# Design review of a nanobody against ferrous iron transport protein A

Target, ferrous iron transport protein A from Actinomycetes: MVVLRDCPPGADMTLRAVVAGGRERLRLVELGFVPGARIRVVGRHGASGLVVAVEDTRVALNARTGAALVVEPRP

Starting nanobody (VHH): QVQLVESGGGLVQAGGSLRLSCTASGRTFIISGIAWFRQAPGKERDRVSAIYTAKGRTWYHDSVKGRFTISRDNAKNTVYLQMNSLKPEDTAVYYCAAATDVLADEPEDYDYWGQGTQVTVSS

Structure prediction before any mutation:
Amino acid sequence: MVVLRDCPPGADMTLRAVVAGGRERLRLVELGFVPGARIRVVGRHGASGLVVAVEDTRVALNARTGAALVVEPRP
Amino acid sequence: QVQLVESGGGLVQAGGSLRLSCTASGRTFIISGIAWFRQAPGKERDRVSAIYTAKGRTWYHDSVKGRFTISRDNAKNTVYLQMNSLKPEDTAVYYCAAATDVLADEPEDYDYWGQGTQVTVSS
Repeated sequence: MVVLRDCPPGADMTLRAVVAGGRERLRLVELGFVPGARIRVVGRHGASGLVVAVEDTRVALNARTGAALVVEPRP
Repeated sequence: QVQLVESGGGLVQAGGSLRLSCTASGRTFIISGIAWFRQAPGKERDRVSAIYTAKGRTWYHDSVKGRFTISRDNAKNTVYLQMNSLKPEDTAVYYCAAATDVLADEPEDYDYWGQGTQVTVSS
């Protein structure tokens, strides 16, 4: 298992855990970041930022937020 | 990179209205949210309102709720701040700022800033 921050563009992942405080976790859950969700890495921005697709929503993440999302490859 | 350009500032009488515009260019697909901040002389830069690209969520500081409305025109990559019922206390330089993270909240979470536009509300 890895954190989403470290996944390359094109990666197709399943979310395992959200390692964030209560308020941040709730905001991520509202956007579809729940255990079992499919996350596809669309691209990167800056040194360590990501743009990902979750449900039908594209969202940008910085390195800190991407490190809070524990993922595994989809079968 | 992202560039932000503000416009629409000026001098207005108390009770009047102004609409600020913030146009984004460059790699705009990396923007998760745009916020308006304001800074009066000798004061810290405070967040006034924000709009997020995901789900179209908005946020307003309590001091402007019911008076200010933030909106987005995606076709123009432009965010607007409609400011109604203006008070002398709203006098400040207004800045738009863009975040590249869905959890952006504090000024240090915003990676790109415009140069600011002056809003002056006279009695």

The site on the target combined a helix bearing Glu24, Arg27, Leu28, Glu30 and Leu31 with strand residues including His45, Val51 and Thr57 to Leu61. Loop residues Gly32, Phe33, Glu55 and Asn62 and the helical Thr65 also took part. Both chains are numbered sequentially, without an antibody numbering scheme. All structures and binding outcomes here were computed, not measured. Each variant was made from, and compared with, the best design so far, called the baseline.

1. L103I, in CDR3, raised predicted affinity sharply and became the baseline. Leu103 had rested against target Glu24, Arg27, Leu28 and Thr65, whereas isoleucine kept only Glu24 and Leu28. The contacts alone did not explain the gain, though the β-branched side chain may have fitted the helix with less strain.

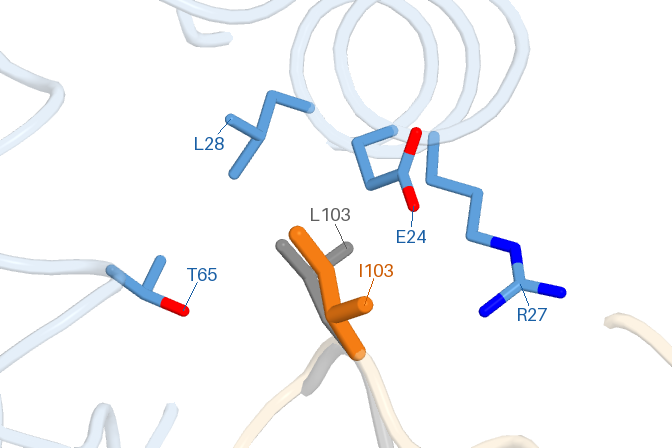
L103I is shown with the old side chain gray, the new one orange, and target Glu24, Arg27, Leu28 and Thr65 blue. Here and below, any dashes link polar atoms that lie close in one sampled model; the text goes by what most predictions agree on, which may be fewer bonds.

2. With I31L, in CDR1, predicted affinity fell steeply. Ile31 had made no consistent contact with the target, and leucine only grazed target Ala60. The interface offered no clear cause, so an effect on the shape of CDR1 was one possibility.

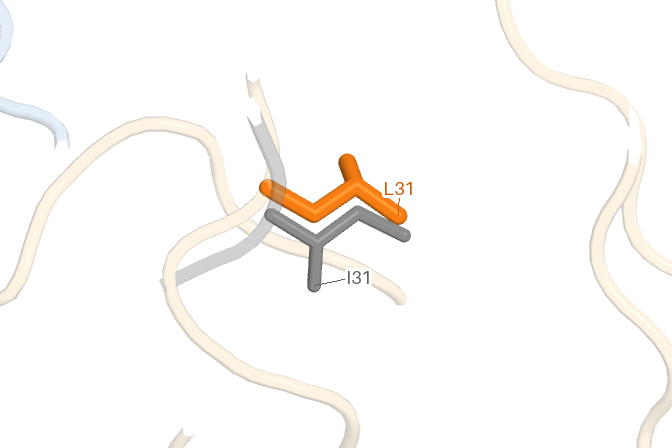
I31L is shown with no target residue near enough to draw.

3. I103Y, in CDR3, lowered predicted affinity. Tyrosine kept target Glu24 and hydrogen-bonded to Arg23 but gave up Leu28. Around target Arg27, binder Tyr52 and Ala54 gained contacts while Asp105 lost its salt bridge. The long, polar ring probably suited the nonpolar spot at Leu28 less well than isoleucine.

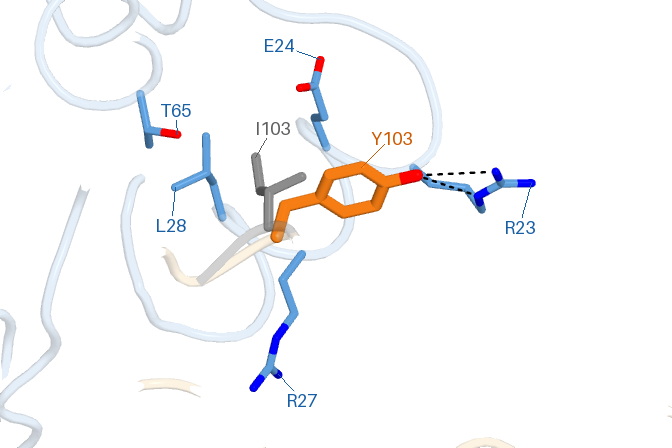
I103Y appears beside target Arg23, Glu24, Arg27, Leu28 and Thr65.

4. D101T, in CDR3, brought a large fall in predicted affinity. Asp101 had lain against target Leu61 and Asn62, hydrogen-bonding to the Asn62 backbone and to Thr65. The variant could not be placed reliably on the target. Threonine presumably could not replace a carboxylate able to accept several hydrogen bonds at once.

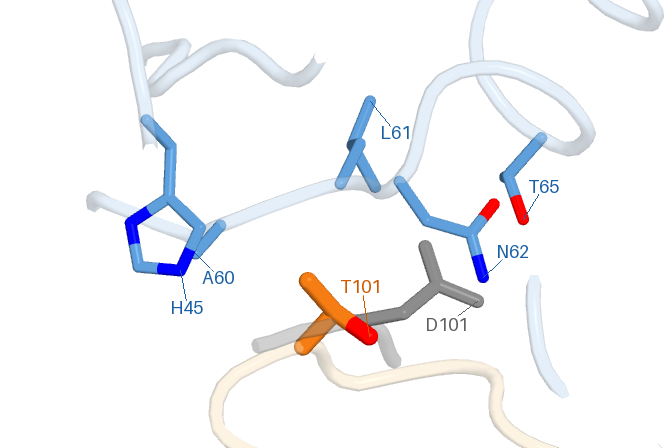
D101T is drawn with target His45, Ala60, Leu61, Asn62 and Thr65.

5. With T53W/K55R/R57K, all in CDR2, predicted affinity rose, and the three changes entered the baseline. Trp53 brushed target Thr57, Arg58 and Val59, where threonine had made no lasting contact. Arg55 kept lysine's contact with target Leu31 and salt bridge to Glu55, while also reaching Gly32 and hydrogen-bonding to the Glu30 backbone. Lys57 settled against target Leu31, giving up arginine's salt bridge to Glu30 but also its potentially repulsive approach to target Arg27. Elsewhere, binder Ala54 gained target Leu31 and binder Val102 gained target Phe33, while some other CDR3 contacts were lost. This variant alone could not apportion the credit.

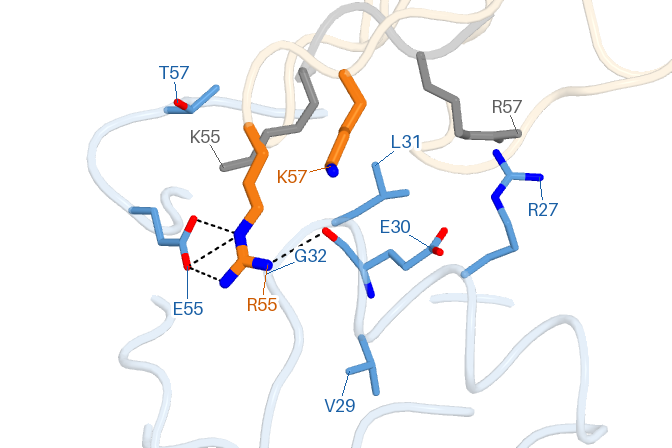
K55R/R57K is shown among target Arg27, Glu30, Leu31, Gly32 and Glu55.

6. R55E, in CDR2, sent predicted affinity sharply down. Arginine's backbone hydrogen bond and its salt bridge to target Glu55 disappeared, and the new glutamate sat near target Glu30. Repulsion from this acidic patch probably compounded the loss. Binder Ala54 and Lys57 also came away from target Leu31.

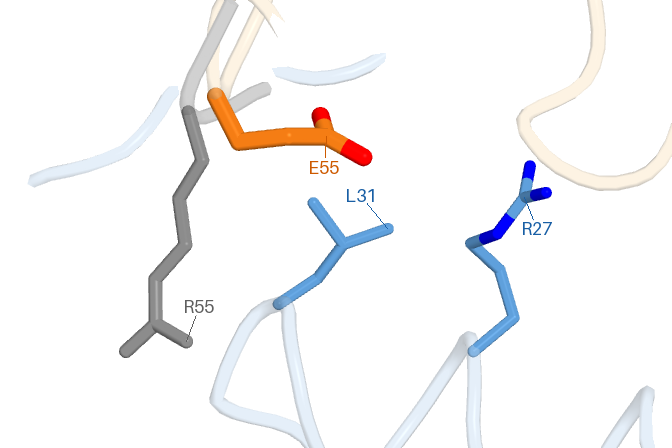
R55E is shown with target Arg27 and Leu31, the old binder laid onto the new pose.

7. After R55G, at the same CDR2 position, predicted affinity fell far below the baseline. Glycine held none of arginine's contacts with target Glu30, Leu31, Gly32 or Glu55. Since no negative charge was introduced, the result suggested that those interactions mattered in themselves, although added loop flexibility may have contributed.

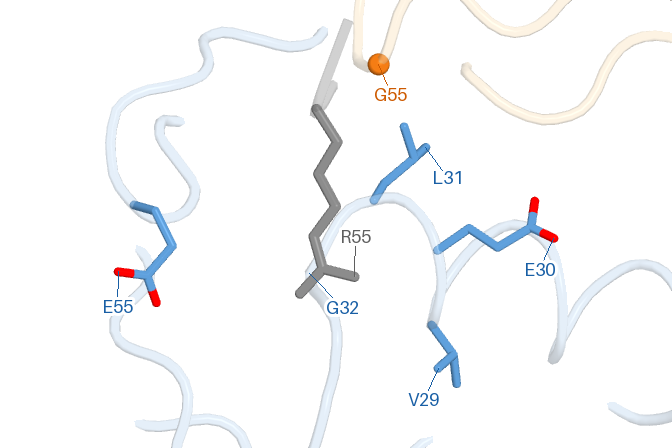
R55G appears with target Val29, Glu30, Leu31, Gly32 and Glu55.

8. I30S/Y52F/T100V, one change in each CDR, greatly lowered predicted affinity. Ile30 had leaned on target His45, while Tyr52 had skimmed target Arg27 and Leu31, and Thr100 had skimmed target His45 and Ala60 to Asn62. No dependable complex emerged. Losing the nonpolar cover over His45 was a plausible cause, but either deleted hydroxyl could also have mattered.

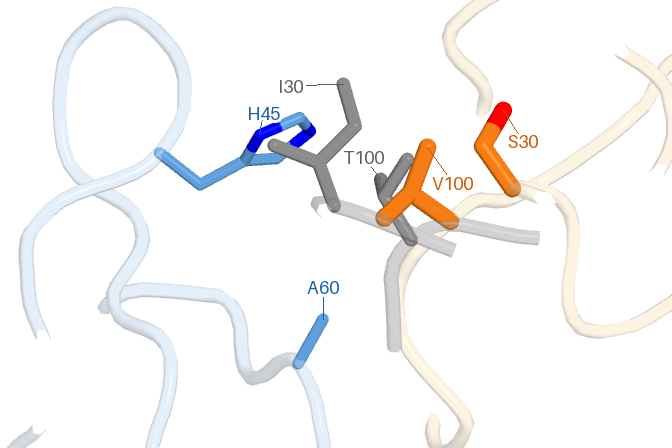
I30S/T100V is drawn beside target His45 and Ala60.

9. With I30S/W53T/R55K, in CDR1 and CDR2, predicted affinity fell heavily. The changes shortened side chains that had met target His45, the strand from Thr57 to Val59, and the patch around Glu30, respectively. The binding orientation became uncertain, perhaps because several parts of the interface were loosened together.

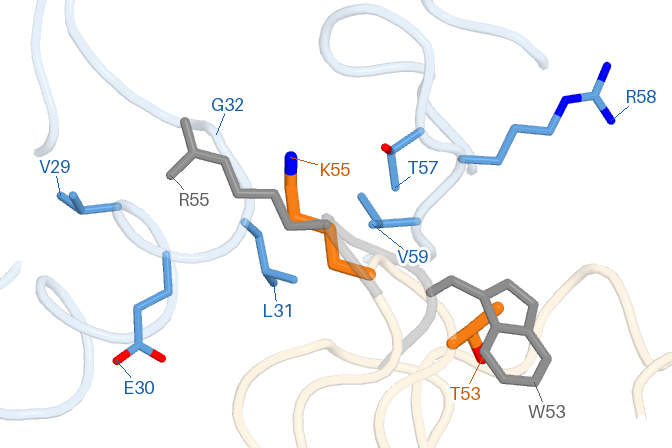
W53T/R55K is shown with target Val29 to Gly32 and Thr57 to Val59.

10. R27N/I30L/S32T, all in CDR1, produced a steep fall in predicted affinity. Binder Arg27 had lightly touched target His45, Ile30 had rested on that same ring, and Ser32 had hydrogen-bonded to the target Ala60 backbone. The new arrangement was too uncertain to show which interaction had suffered.

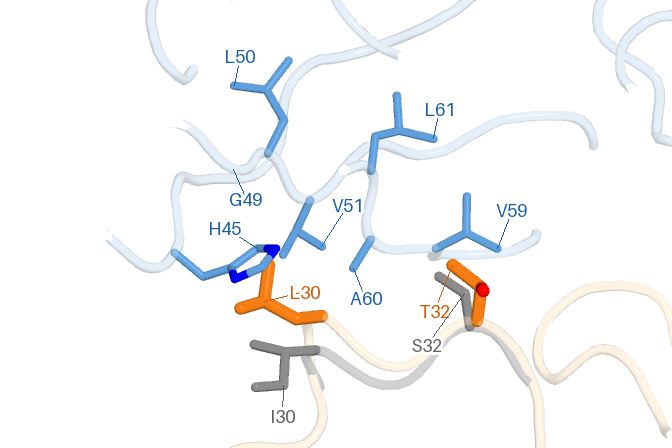
I30L/S32T appears near target His45, Val51, Val59 and Ala60, the variant laid onto the earlier design's pose.

11. S32R, in CDR1, cut predicted affinity severely. It removed the hydroxyl that had bonded to the target Ala60 backbone, and no trustworthy binding mode was found. Serine must approach a strand closely to make such a bond, so there was probably too little room for arginine.

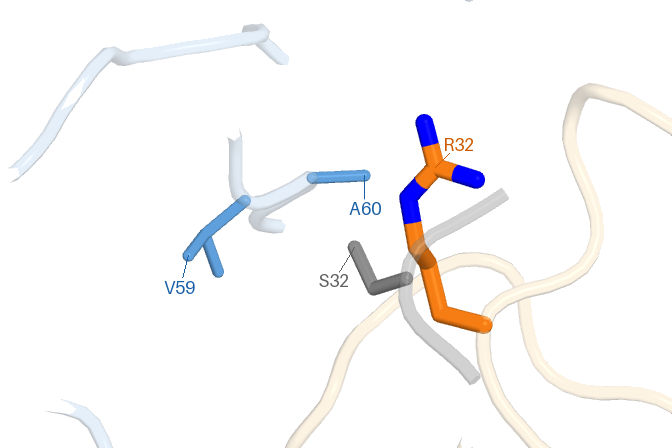
S32R is drawn with target Val59 and Ala60.

12. With Y52W, in CDR2, predicted affinity rose, and the change was carried into the baseline. Tyrosine had only grazed target Arg27 and Leu31, whereas tryptophan sat against Leu31. The broader ring probably covered this hydrophobic side chain better. Binder Asp101 also gained a hydrogen bond to target Asn62, and Ile103 traded target Arg27 for Glu24. The rise came even though framework Arg47 now lay near the similarly charged target Arg27.

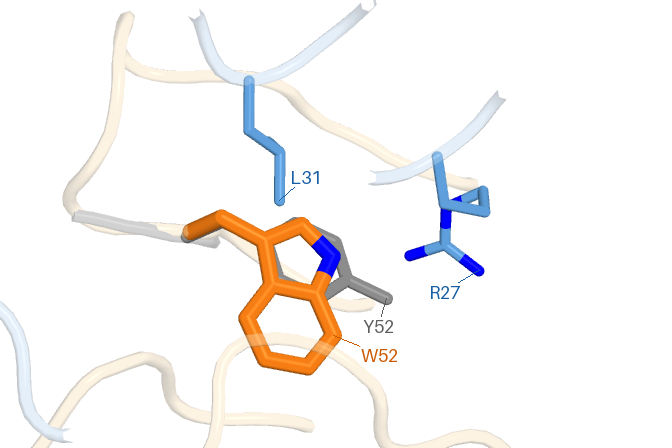
Y52W is shown beside target Arg27 and Leu31.

13. V102S, in CDR3, made predicted affinity fall sharply. Val102 had nestled among target Leu31, Phe33, Val59 and Leu61, a hydrophobic pocket between helix and strand. With serine, the nanobody had no reliable placement. A small polar side chain would be expected to underfill that pocket and bury a hydroxyl in greasy surroundings.

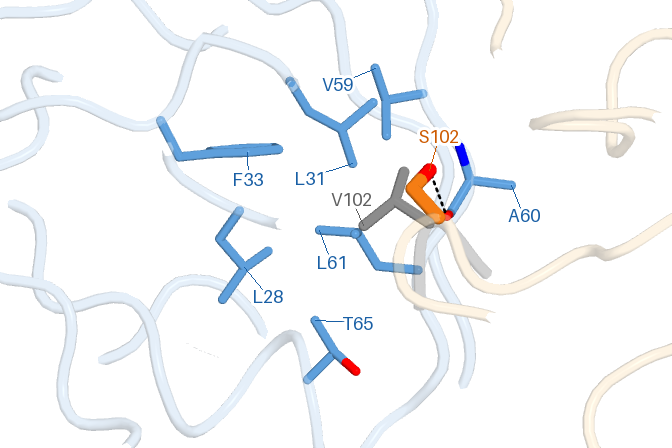
V102S appears among target Leu28, Leu31, Phe33, Val59 and Leu61.

14. For S32T, in CDR1, the fall in predicted affinity was large. Threonine still touched target Ala60 but lacked serine's hydrogen bond to its backbone. Binder Asp101 also lost a hydrogen bond to target Asn62, and Val102 lost target Phe33. Even an extra methyl group seemed to disturb the fit, consistent with the crowding inferred for arginine.

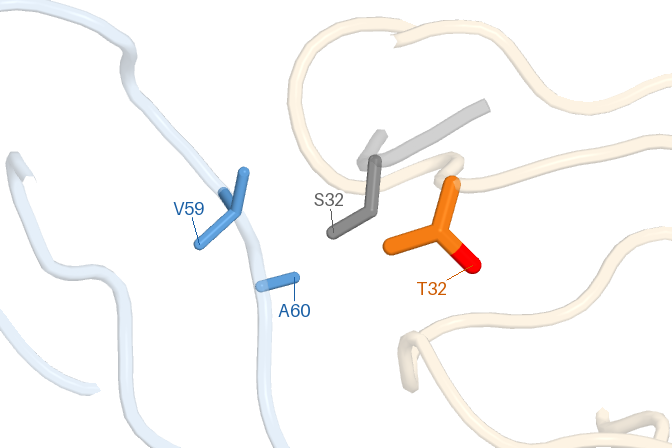
S32T is shown next to target Val59 and Ala60.

15. I31V, in CDR1, left predicted affinity about level, and the baseline kept isoleucine. Valine shed faint contacts with target Arg58 and Ala60 at no evident cost. Set beside leucine's result on an earlier baseline, this suggested that β-branching, shared by valine and isoleucine, mattered more here than touching the target.

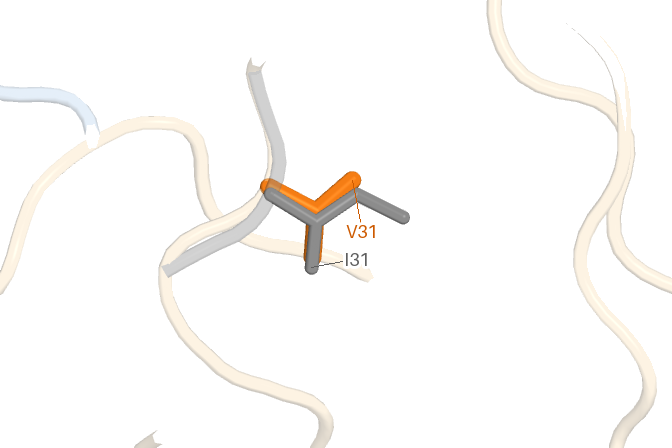
I31V is drawn without target residues, none being close enough.

16. With R55K, in CDR2, predicted affinity fell. Lysine preserved the contact with target Leu31 and the salt bridge to Glu55, but lost Gly32 and the hydrogen bond to the Glu30 backbone. The fall was milder than those seen with glutamate or glycine. Positive charge therefore seemed to supply part of the benefit, with arginine's longer reach and additional hydrogen-bond donors adding more.

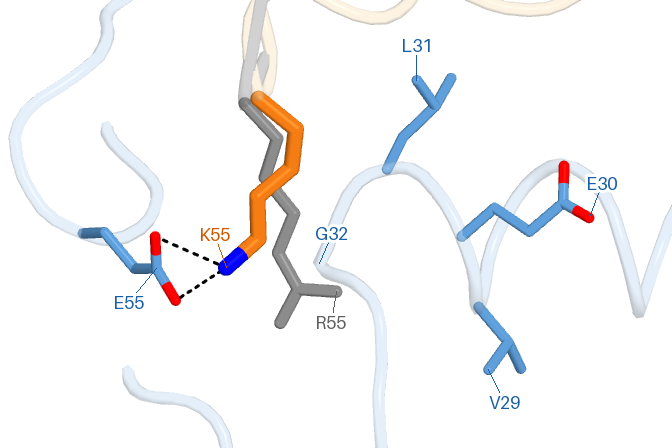
R55K appears beside target Val29, Glu30, Leu31, Gly32 and Glu55.

17. R27S/S32N/T100Y, in CDR1 and CDR3, lowered predicted affinity by a wide margin. Binder Arg27 and Thr100 had made only glancing contacts, both including target His45, while Ser32 had bonded to target Ala60. The resulting complex was uncertain. Enlarging Ser32 was a likely contributor, given the single changes there, but the other two changes could not be excluded.

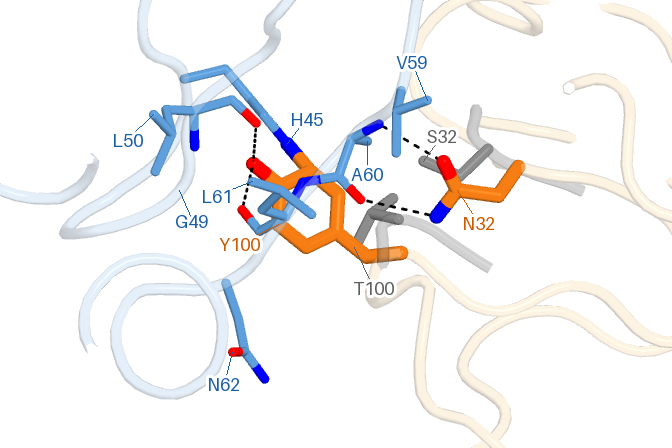
S32N/T100Y is drawn with target His45 and Val59 to Asn62.

18. With I30M/T100A/D105F, in CDR1 and CDR3, predicted affinity fell steeply. Phenylalanine could not retain Asp105's salt bridge to target Arg27, and the other changes altered two side chains that had touched target His45. No convincing bound arrangement emerged, and the effects could not be separated.

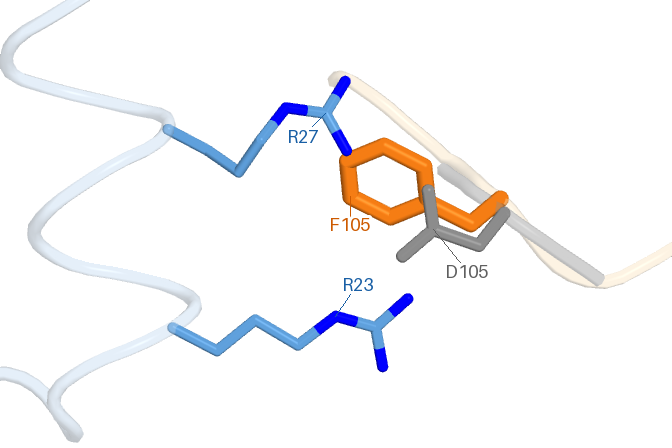
D105F is shown with target Arg23 and Arg27, the variant laid onto the earlier design's pose.

The best design overall was variant 12, which carried Y52W/T53W/K55R/R57K/L103I. Its predicted affinity was far above that of the starting nanobody, and its interface was modelled with confidence.

Final nanobody: QVQLVESGGGLVQAGGSLRLSCTASGRTFIISGIAWFRQAPGKERDRVSAIWWARGKTWYHDSVKGRFTISRDNAKNTVYLQMNSLKPEDTAVYYCAAATDVIADEPEDYDYWGQGTQVTVSS

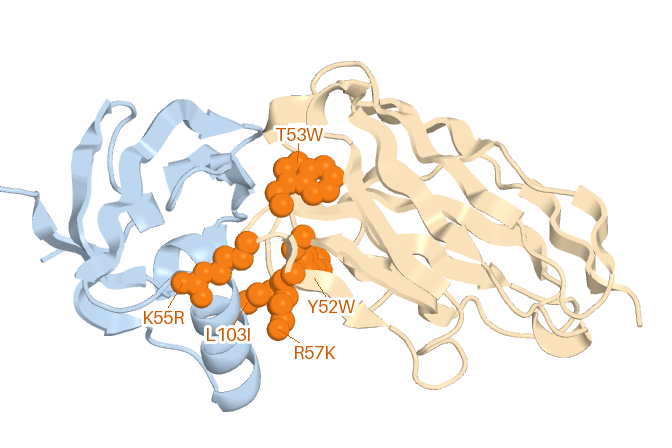
The whole final complex is shown with the target pale blue, the binder pale orange, and side chains that differ from the start as orange spheres.

The predictions favored a binder whose CDR3 placed a compact hydrophobic side chain, Val102, in the pocket formed by target Leu31, Phe33, Val59 and Leu61. On either side, they favored Asp101 for hydrogen bonds to target Asn62 and Thr65, and Ile103, over leucine or tyrosine, against target Glu24 and Leu28. In CDR2, the preference was for a broad aromatic ring, Trp52, on target Leu31, and for Arg55 linking the target Glu30 backbone with Glu55. In CDR1, it was for the small hydroxyl of Ser32 against the target Ala60 backbone, and a β-branched residue at position 31.

Binder Phe29, Ile30 and Asp105 met target Val51, His45 and Arg27, respectively, and binder Ala54 and Lys57 helped cover target Leu31. Neither these residues nor binder Trp53 were changed alone, so their individual requirements remained open. On the binder, the predictions argued against enlarging Ser32, placing leucine at 31, removing or reversing the positive charge at 55, giving up the carboxylate at 101, and making 102 polar.